Interface variants of a nanobody designed against a Mesorhizobium RovC-like protein

The starting design is a 126-residue nanobody modelled against a largely helical surface of the T6SS transcription factor RovC-like DNA binding domain-containing protein from Mesorhizobium.

Target sequence: MKYTDVEPGPQDEVPWSERLTAYDKEHFKTYLRFLDASAADASSEEMAQVILGIDPAEEPVRARKAARSHLDRANWMMMTGYSRK

Starting binder sequence: QVQLQESGGGLVQPGGSLRLSCAASGFTFSSSDIYWVRQAPEKGLEWVSTIIPDGDTTYYKDSVKGRFTVSRDNAKNTLYLQMNSLKPEDAAQYYCAKFEYTKDRDTGSRTVKRYRGQGTQVTVSS

Modelled complex:
Amino acid sequence: MKYTDVEPGPQDEVPWSERLTAYDKEHFKTYLRFLDASAADASSEEMAQVILGIDPAEEPVRARKAARSHLDRANWMMMTGYSRK
Amino acid sequence: QVQLQESGGGLVQPGGSLRLSCAASGFTFSSSDIYWVRQAPEKGLEWVSTIIPDGDTTYYKDSVKGRFTVSRDNAKNTLYLQMNSLKPEDAAQYYCAKFEYTKDRDTGSRTVKRYRGQGTQVTVSS
């Protein structure tokens, strides 16, 4: 059997709500990776490839949109003070 | 030094409109996400809207969608919130806000600093 469970994979467009979502809870570590990478001046393409596994050479629009969506949500969580426990 | 100054608040009737402004200095405005937040008496801060640096991507609290429009003028270092069809529940002190996120490479400690101005009051009276 494969090593990884089948779980809701990262989505290109993060579910958006003014409240914490199930996706947020399941992907909080992903958001931290986006924040860390952005603070280190990584590009959207780099973040999409390294964090989400989207090849920016093959899917450049998808890579940029997915990275932006996740980073926007991560920034919102930091602004509002939400954190995963 | 980060400075944010809100203006444009006032008293309006229900259904009225106001345009808030936020003058920014002490940081690179054109590369920053900026937020509108609000606080009614004896309530916590409530997120209202986000605009990211490209100016095209905006996010809104559900109850203000279609009524409020956030925008930015990077040449003037100014953020705007156009508020239409105002309701009594929109009455609050409104702030523009930004944050800084850092991670210490050695310790892994993460720090978030939040900045806002003194705010501008929006009052909606029937």

All structures and changes in binding are computed by a model, not measured. Numbering is sequential along each chain and follows no antibody scheme.

The binder's CDR3 covers target Met78 and Met79 and directs Tyr101, Lys103 and Arg110 at target Asp36. CDR1 and CDR2 face target Arg68, Asp72 and Asn75, while framework Trp47 rests against target Trp16, Glu18, Trp76 and Thr80. Each trial changes the binder and is compared with the reference, the best design up to that point. Changes are carried forward only when a variant becomes the reference.

Trial 1. The predicted effect of Y59K on affinity is beneficial. In CDR2, Tyr59 lies against target Trp16 and Asp72 and hydrogen-bonds to the latter, whereas lysine keeps only the Trp16 contact. A flexible, positive side chain may suit these acidic surroundings better, although no salt bridge appears. This variant becomes the reference.

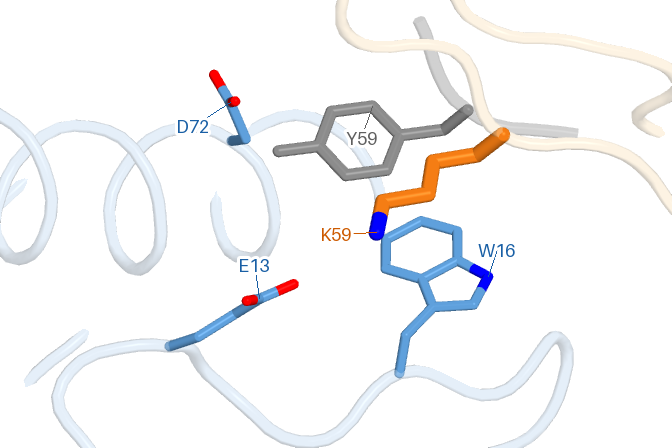
Y59K, with the old side chain in gray, the new one in orange, and target Glu13, Trp16 and Asp72 in blue. Dashes in these pictures mark polar contacts in a single prediction; the discussion ignores those that don't recur across predictions.

Trial 2. Introduced into the binder, D33L/Y35F compromises predicted affinity. In the reference CDR1, Asp33 hydrogen-bonds to target Asn75 and Tyr35 touches target Met79. The variant, which strips polar groups from both positions, cannot be placed reliably on the target, and neither change can be blamed alone.

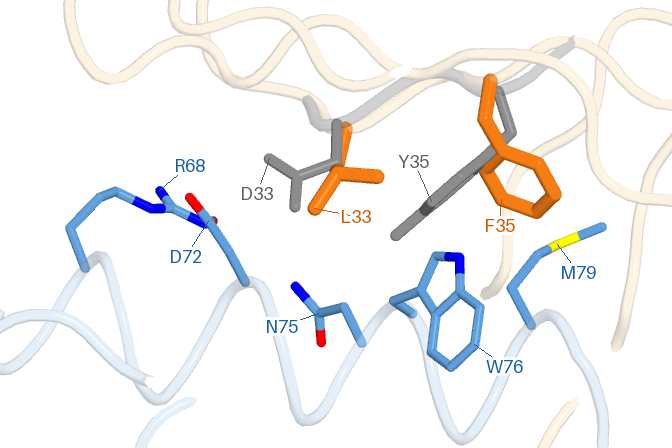
D33L/Y35F overlaid on the reference pose, with target Arg68, Asp72, Asn75, Trp76 and Met79.

Trial 3. Should the binder carry F99L, its affinity is expected to rise. Phe99 in CDR3 contacts target Asn75 and Met78, and leucine adds Met79. Binder Arg114 also gains packing and a backbone hydrogen bond with that methionine, while binder Tyr101 leaves target Met78. The smaller hydrophobic side chain may let the loop settle better. The variant is the new reference.

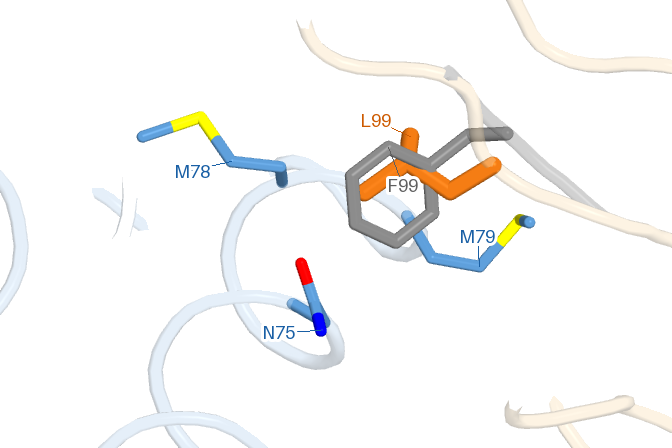
F99L beside target Asn75, Met78 and Met79.

Trial 4. D33G is predicted to be strongly affinity-reducing. Binder Asp33 sits near the like charge of target Asp72, yet removing its side chain leaves no dependable binding pose. Glycine's flexibility, or the loss of a hydrogen-bonding group, may outweigh any relief from repulsion.

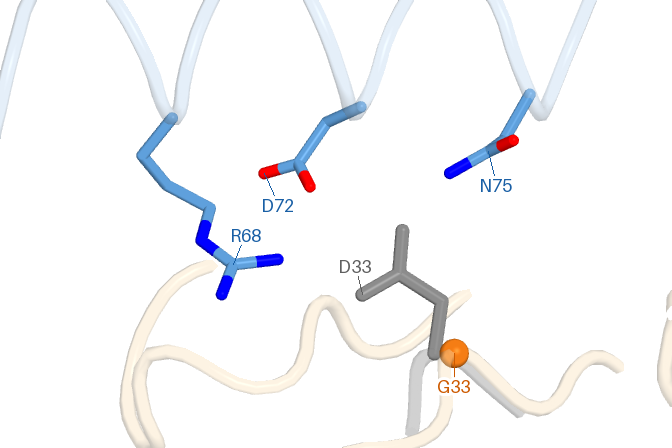
D33G overlaid on the reference pose, with target Arg68, Asp72 and Asn75.

Trial 5. The computed effect of I52N on affinity is favorable. Ile52 in CDR2 presses against target Arg68 and Asp72, while asparagine only grazes Asp72. These charged residues plausibly prefer a polar neighbor to a hydrophobic one, even with less contact. I52N joins Y59K and F99L in the reference.

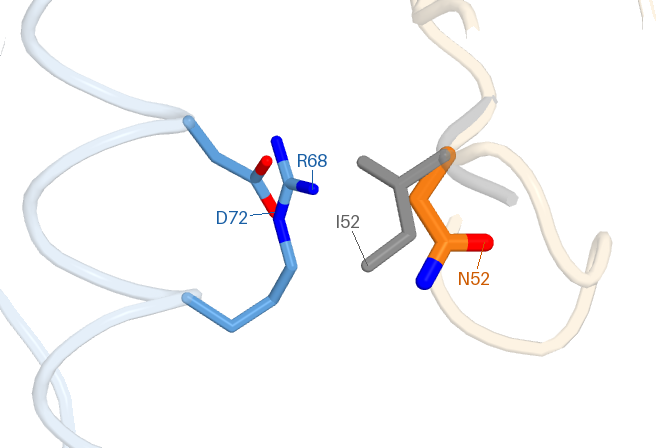
I52N beside target Arg68 and Asp72.

Trial 6. With D33L/R114A introduced, modelled affinity is severely compromised. The pair removes the hydrogen bond from binder Asp33 to target Asn75, along with those from CDR3 Arg114 to the backbone of target Met78 and Met79. No credible pose emerges, and the two contributions cannot be separated here.

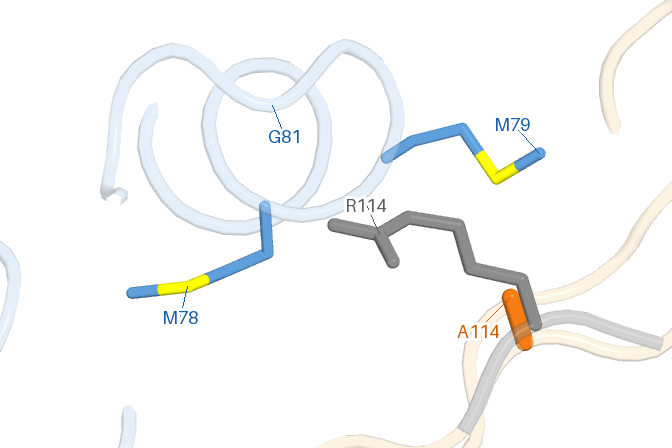
R114A overlaid on the reference pose, with target Met78, Met79 and Gly81.

Trial 7. If the binder carries Y35G, its affinity is predicted to fall. The ring of binder Tyr35 lies against target Trp76 and Met79, whereas glycine makes no lasting contact. Binder Ala97 also loses its packing on Met79, and binder Arg114 its hydrogen bond to it, suggesting that the ring supports the surrounding interface.

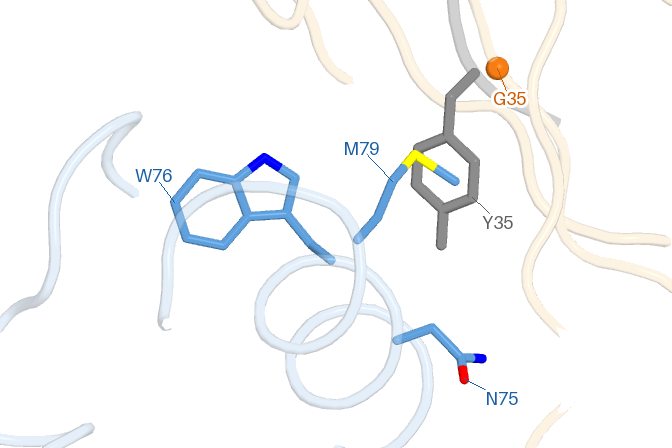
Y35G beside target Asn75, Trp76 and Met79.

Trial 8. D33N/T102F is computed to be about affinity-neutral. Binder Asn33 removes the repulsion with target Asp72 and hydrogen-bonds to it instead of to target Asn75. In CDR3, Thr102 only brushes target Ala39, and phenylalanine finds no stable partner. The effects may be small or may cancel, and the reference stands.

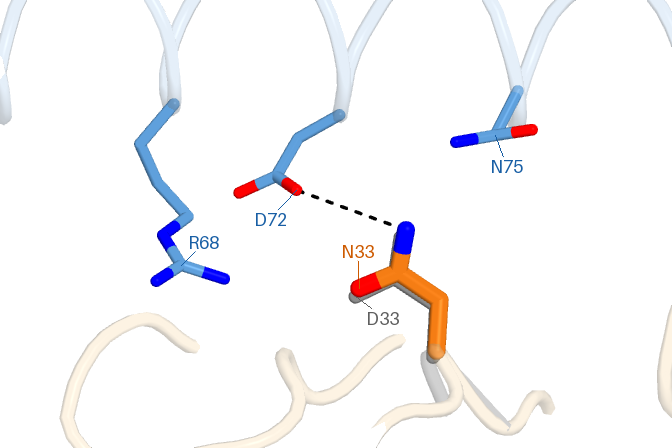
D33N beside target Arg68, Asp72 and Asn75.

Trial 9. The predicted effect of R110G on affinity is highly detrimental. Arg110 in CDR3 forms a salt bridge with target Asp36, and glycine offers nothing in its place. The size of the loss suggests an important charge pair, though glycine may also loosen the loop.

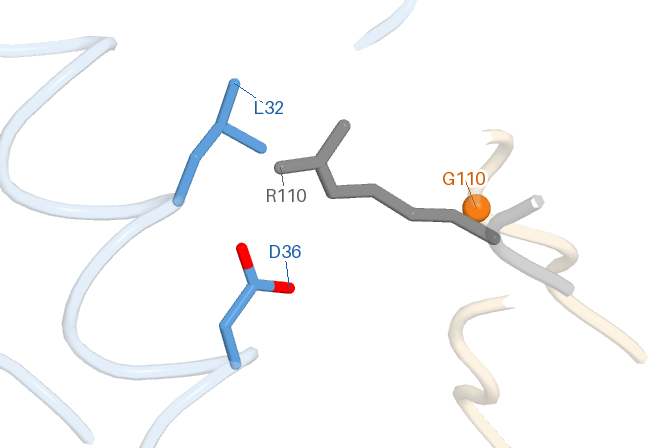
R110G beside target Leu32 and Asp36.

Trial 10. Placed in the binder, L99W lowers computed affinity. Tryptophan keeps leucine's contacts with target Asn75, Met78 and Met79 and reaches target Leu35, but binder Val112 loses its hold on Met78. Together with the gain from F99L, this suggests that aromatic bulk crowds the site.

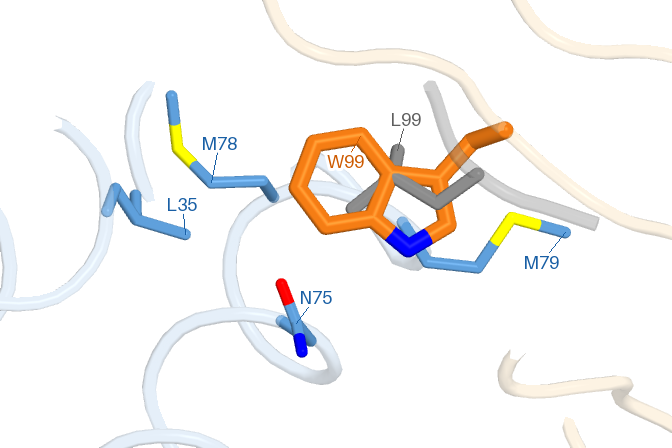
L99W beside target Leu35, Asn75, Met78 and Met79.

Trial 11. Should the binder carry R114G, its affinity is expected to drop. The arginine's hydrogen bonds to the backbone of target Met78 and Met79 disappear, and glycine merely skims target Tyr82. Binder Tyr35 and Trp47 also lose some packing, which new contacts with target Tyr82 and Ser83 apparently do not offset.

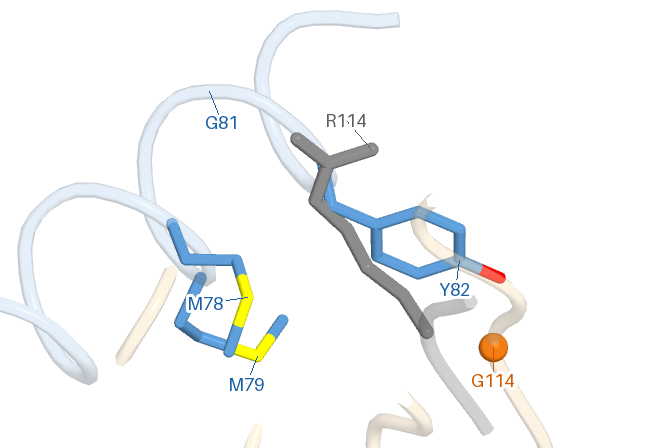
R114G beside target Met78, Met79, Gly81 and Tyr82.

Trial 12. Y35W is modelled as affinity-reducing. Like the tyrosine, binder Trp35 meets target Trp76 and Met79, and it adds target Asn75. The contacts do not explain the decline, although the larger ring may fit less comfortably.

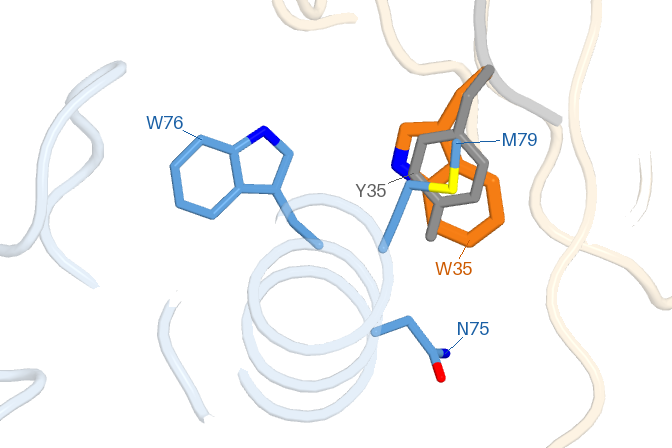
Y35W beside target Asn75, Trp76 and Met79.

Trial 13. The expected effect of K59W on affinity is strongly detrimental. Binder Lys59 lies along target Trp16, but with tryptophan the binder's placement becomes uncertain. Since tyrosine also trails lysine, this position appears to disfavor large, uncharged rings.

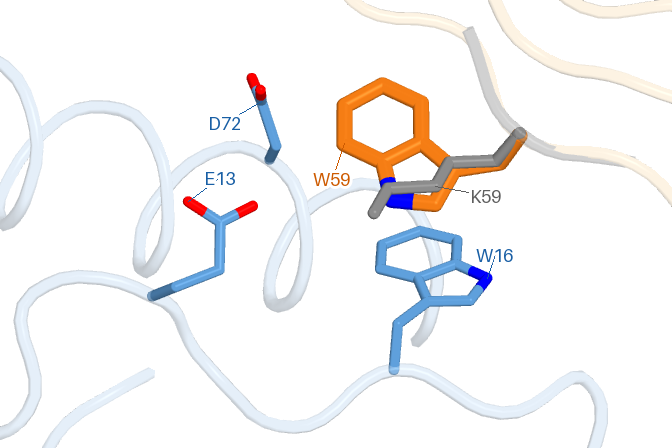
K59W overlaid on the reference pose, with target Glu13, Trp16 and Asp72.

Trial 14. Introduced together, P53W/L99S gives a lower predicted affinity. In CDR2, Pro53 has no persistent target contact, and tryptophan scarcely reaches target Arg68. Binder Ser99 loses target Asn75 and retains only marginal contact with Met78 and Met79. Lost hydrophobic packing is a plausible cause, but replacing the proline may also matter.

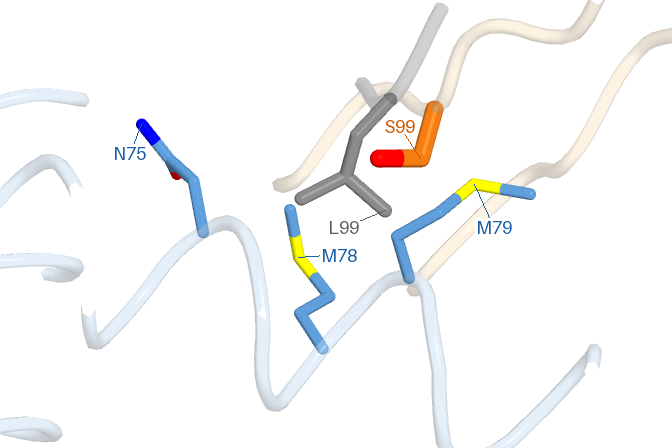
L99S beside target Asn75, Met78 and Met79.

Trial 15. If the binder carries V112W, its computed affinity falls. Val112 in CDR3 touches target Met78, and tryptophan extends this to target Leu32 and Leu35. However, binder Tyr35 parts from target Trp76 and binder Trp47 from target Glu18, so the added bulk may shift the whole binder.

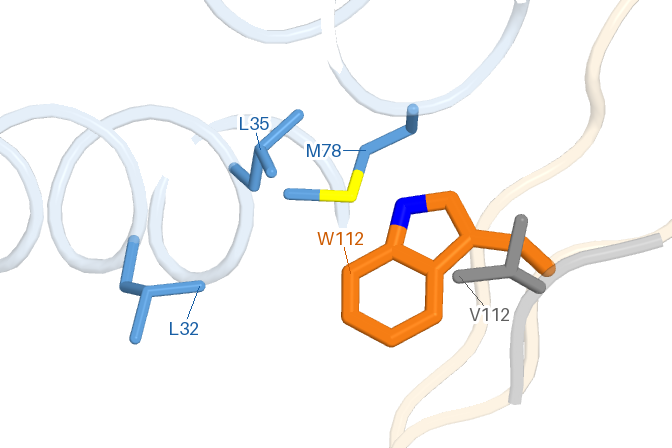
V112W beside target Leu32, Leu35 and Met78.

Trial 16. K59R is predicted to be essentially affinity-neutral. Arginine preserves the contact with target Trp16 and adds a salt bridge to target Glu13 without evident benefit. Either long, positive side chain seems to serve, and the reference keeps lysine.

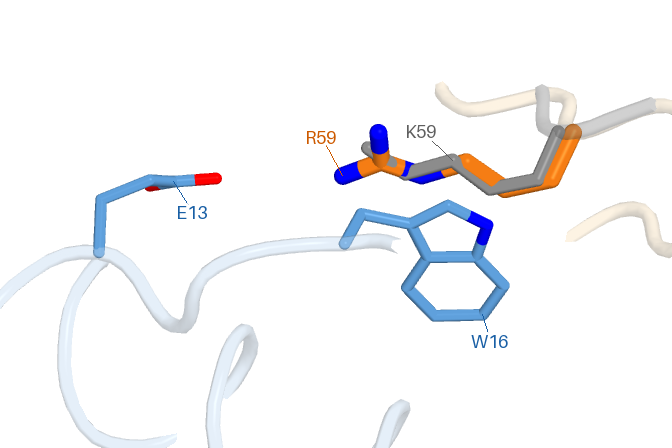
K59R beside target Glu13 and Trp16.

Trial 17. The modelled effect of D33Y/L99V on affinity is beneficial. Binder Tyr33 gives up aspartate's hydrogen bond to target Asn75, but packs against both Asn75 and Asp72 and replaces the repulsion with Asp72 by a hydrogen bond. Binder Val99 leaves Asn75 and keeps target Met78 and Met79, while binder Tyr35 trades contact with target Trp76 for a hydrogen bond to the Asn75 backbone. Neither change is tested alone, and both enter the reference.

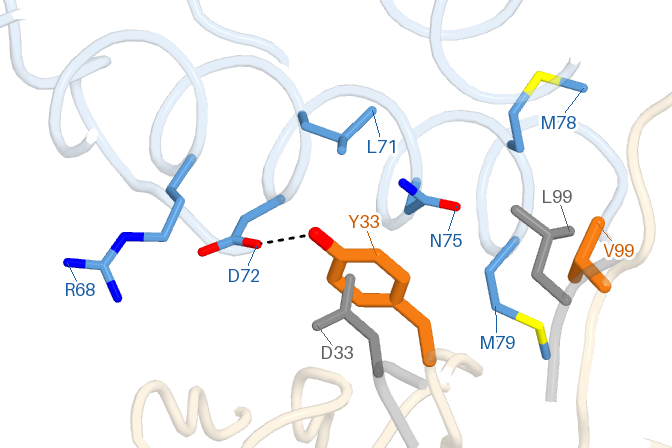
D33Y/L99V beside target Arg68, Leu71, Asp72, Asn75, Met78 and Met79.

Trial 18. Introduced into the binder, R110Y weakens predicted affinity. Tyrosine gains packing against target Leu32 and Met78, but the salt bridge to target Asp36 becomes a hydrogen bond. Binder Tyr101 also loses its own bond to Asp36 and its contact with target Ala39. As with R110G, the positive charge seems to matter.

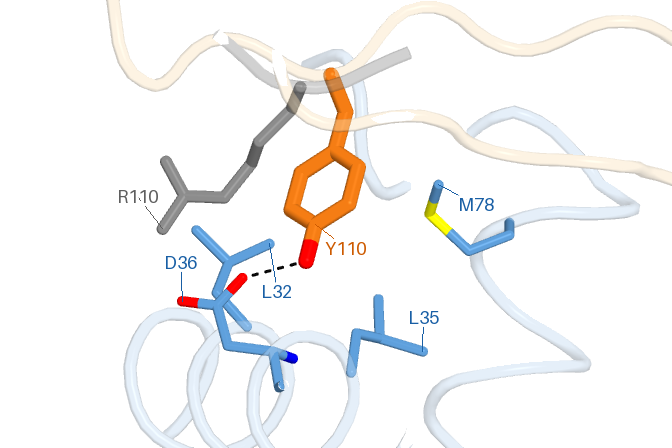
R110Y beside target Leu32, Leu35, Asp36 and Met78.

Trial 19. Should the binder carry Y33G/T50I, its affinity is expected to fall sharply. Glycine removes the binder ring that engages target Asp72 and Asn75, and isoleucine enlarges CDR2 Thr50, which lightly touches target Trp76. No reliable pose results. This resembles D33G, though a contribution from T50I cannot be excluded.

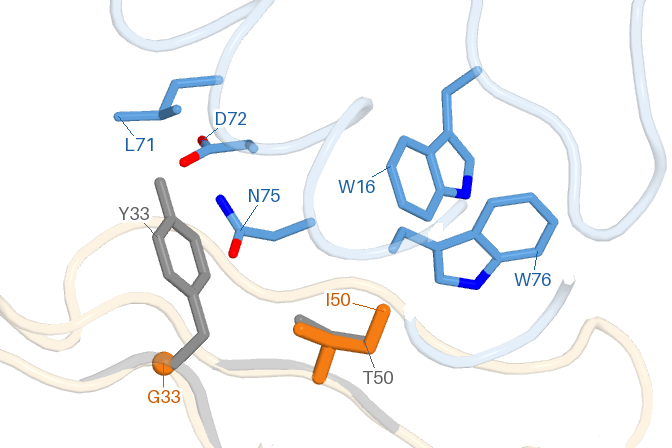
Y33G/T50I overlaid on the reference pose, with target Trp16, Leu71, Asp72, Asn75 and Trp76.

The best design overall is that of trial 17, which differs from the start by D33Y/I52N/Y59K/F99V. Its predicted binding is far better than that of the starting design, and its interface is modelled with confidence.

Final binder sequence: QVQLQESGGGLVQPGGSLRLSCAASGFTFSSSYIYWVRQAPEKGLEWVSTINPDGDTTKYKDSVKGRFTVSRDNAKNTLYLQMNSLKPEDAAQYYCAKVEYTKDRDTGSRTVKRYRGQGTQVTVSS

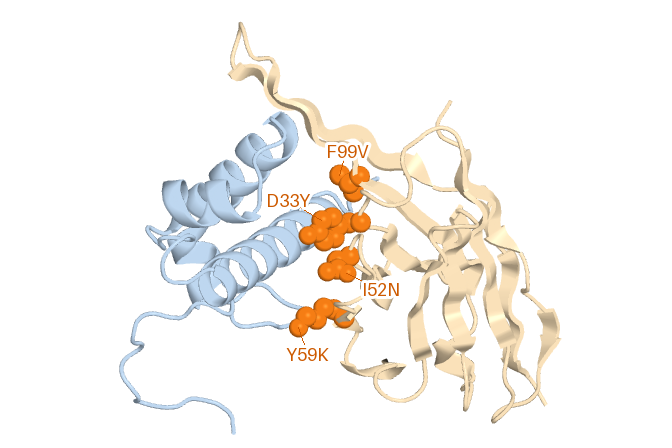
The final complex, with the target in pale blue, the binder in pale orange and the side chains that differ from the start as orange spheres.

The predictions favor a binder that covers target Met78 and Met79 without crowding them. This means moderate aliphatic side chains, leucine or valine at binder position 99 and valine at 112, with Tyr35 alongside and Arg114 bonding to the target backbone. Target Asp36 is best met by binder Arg110, accompanied by Tyr101 and Lys103. Those two residues, like framework Trp47 and Lys61 near target Glu18, make contacts in the final model but are never varied.

Near target Asp72 and Asn75, the predictions favor a hydrogen-bonding side chain at binder position 33, tyrosine in the best design, and asparagine over isoleucine at 52. Against target Trp16, they favor lysine or arginine at binder position 59. They disfavor glycine at binder positions 33, 35, 110 and 114, tryptophan at 35, 59, 99 and 112, and loss of the charge at 110, even where the replacement touches more of the target.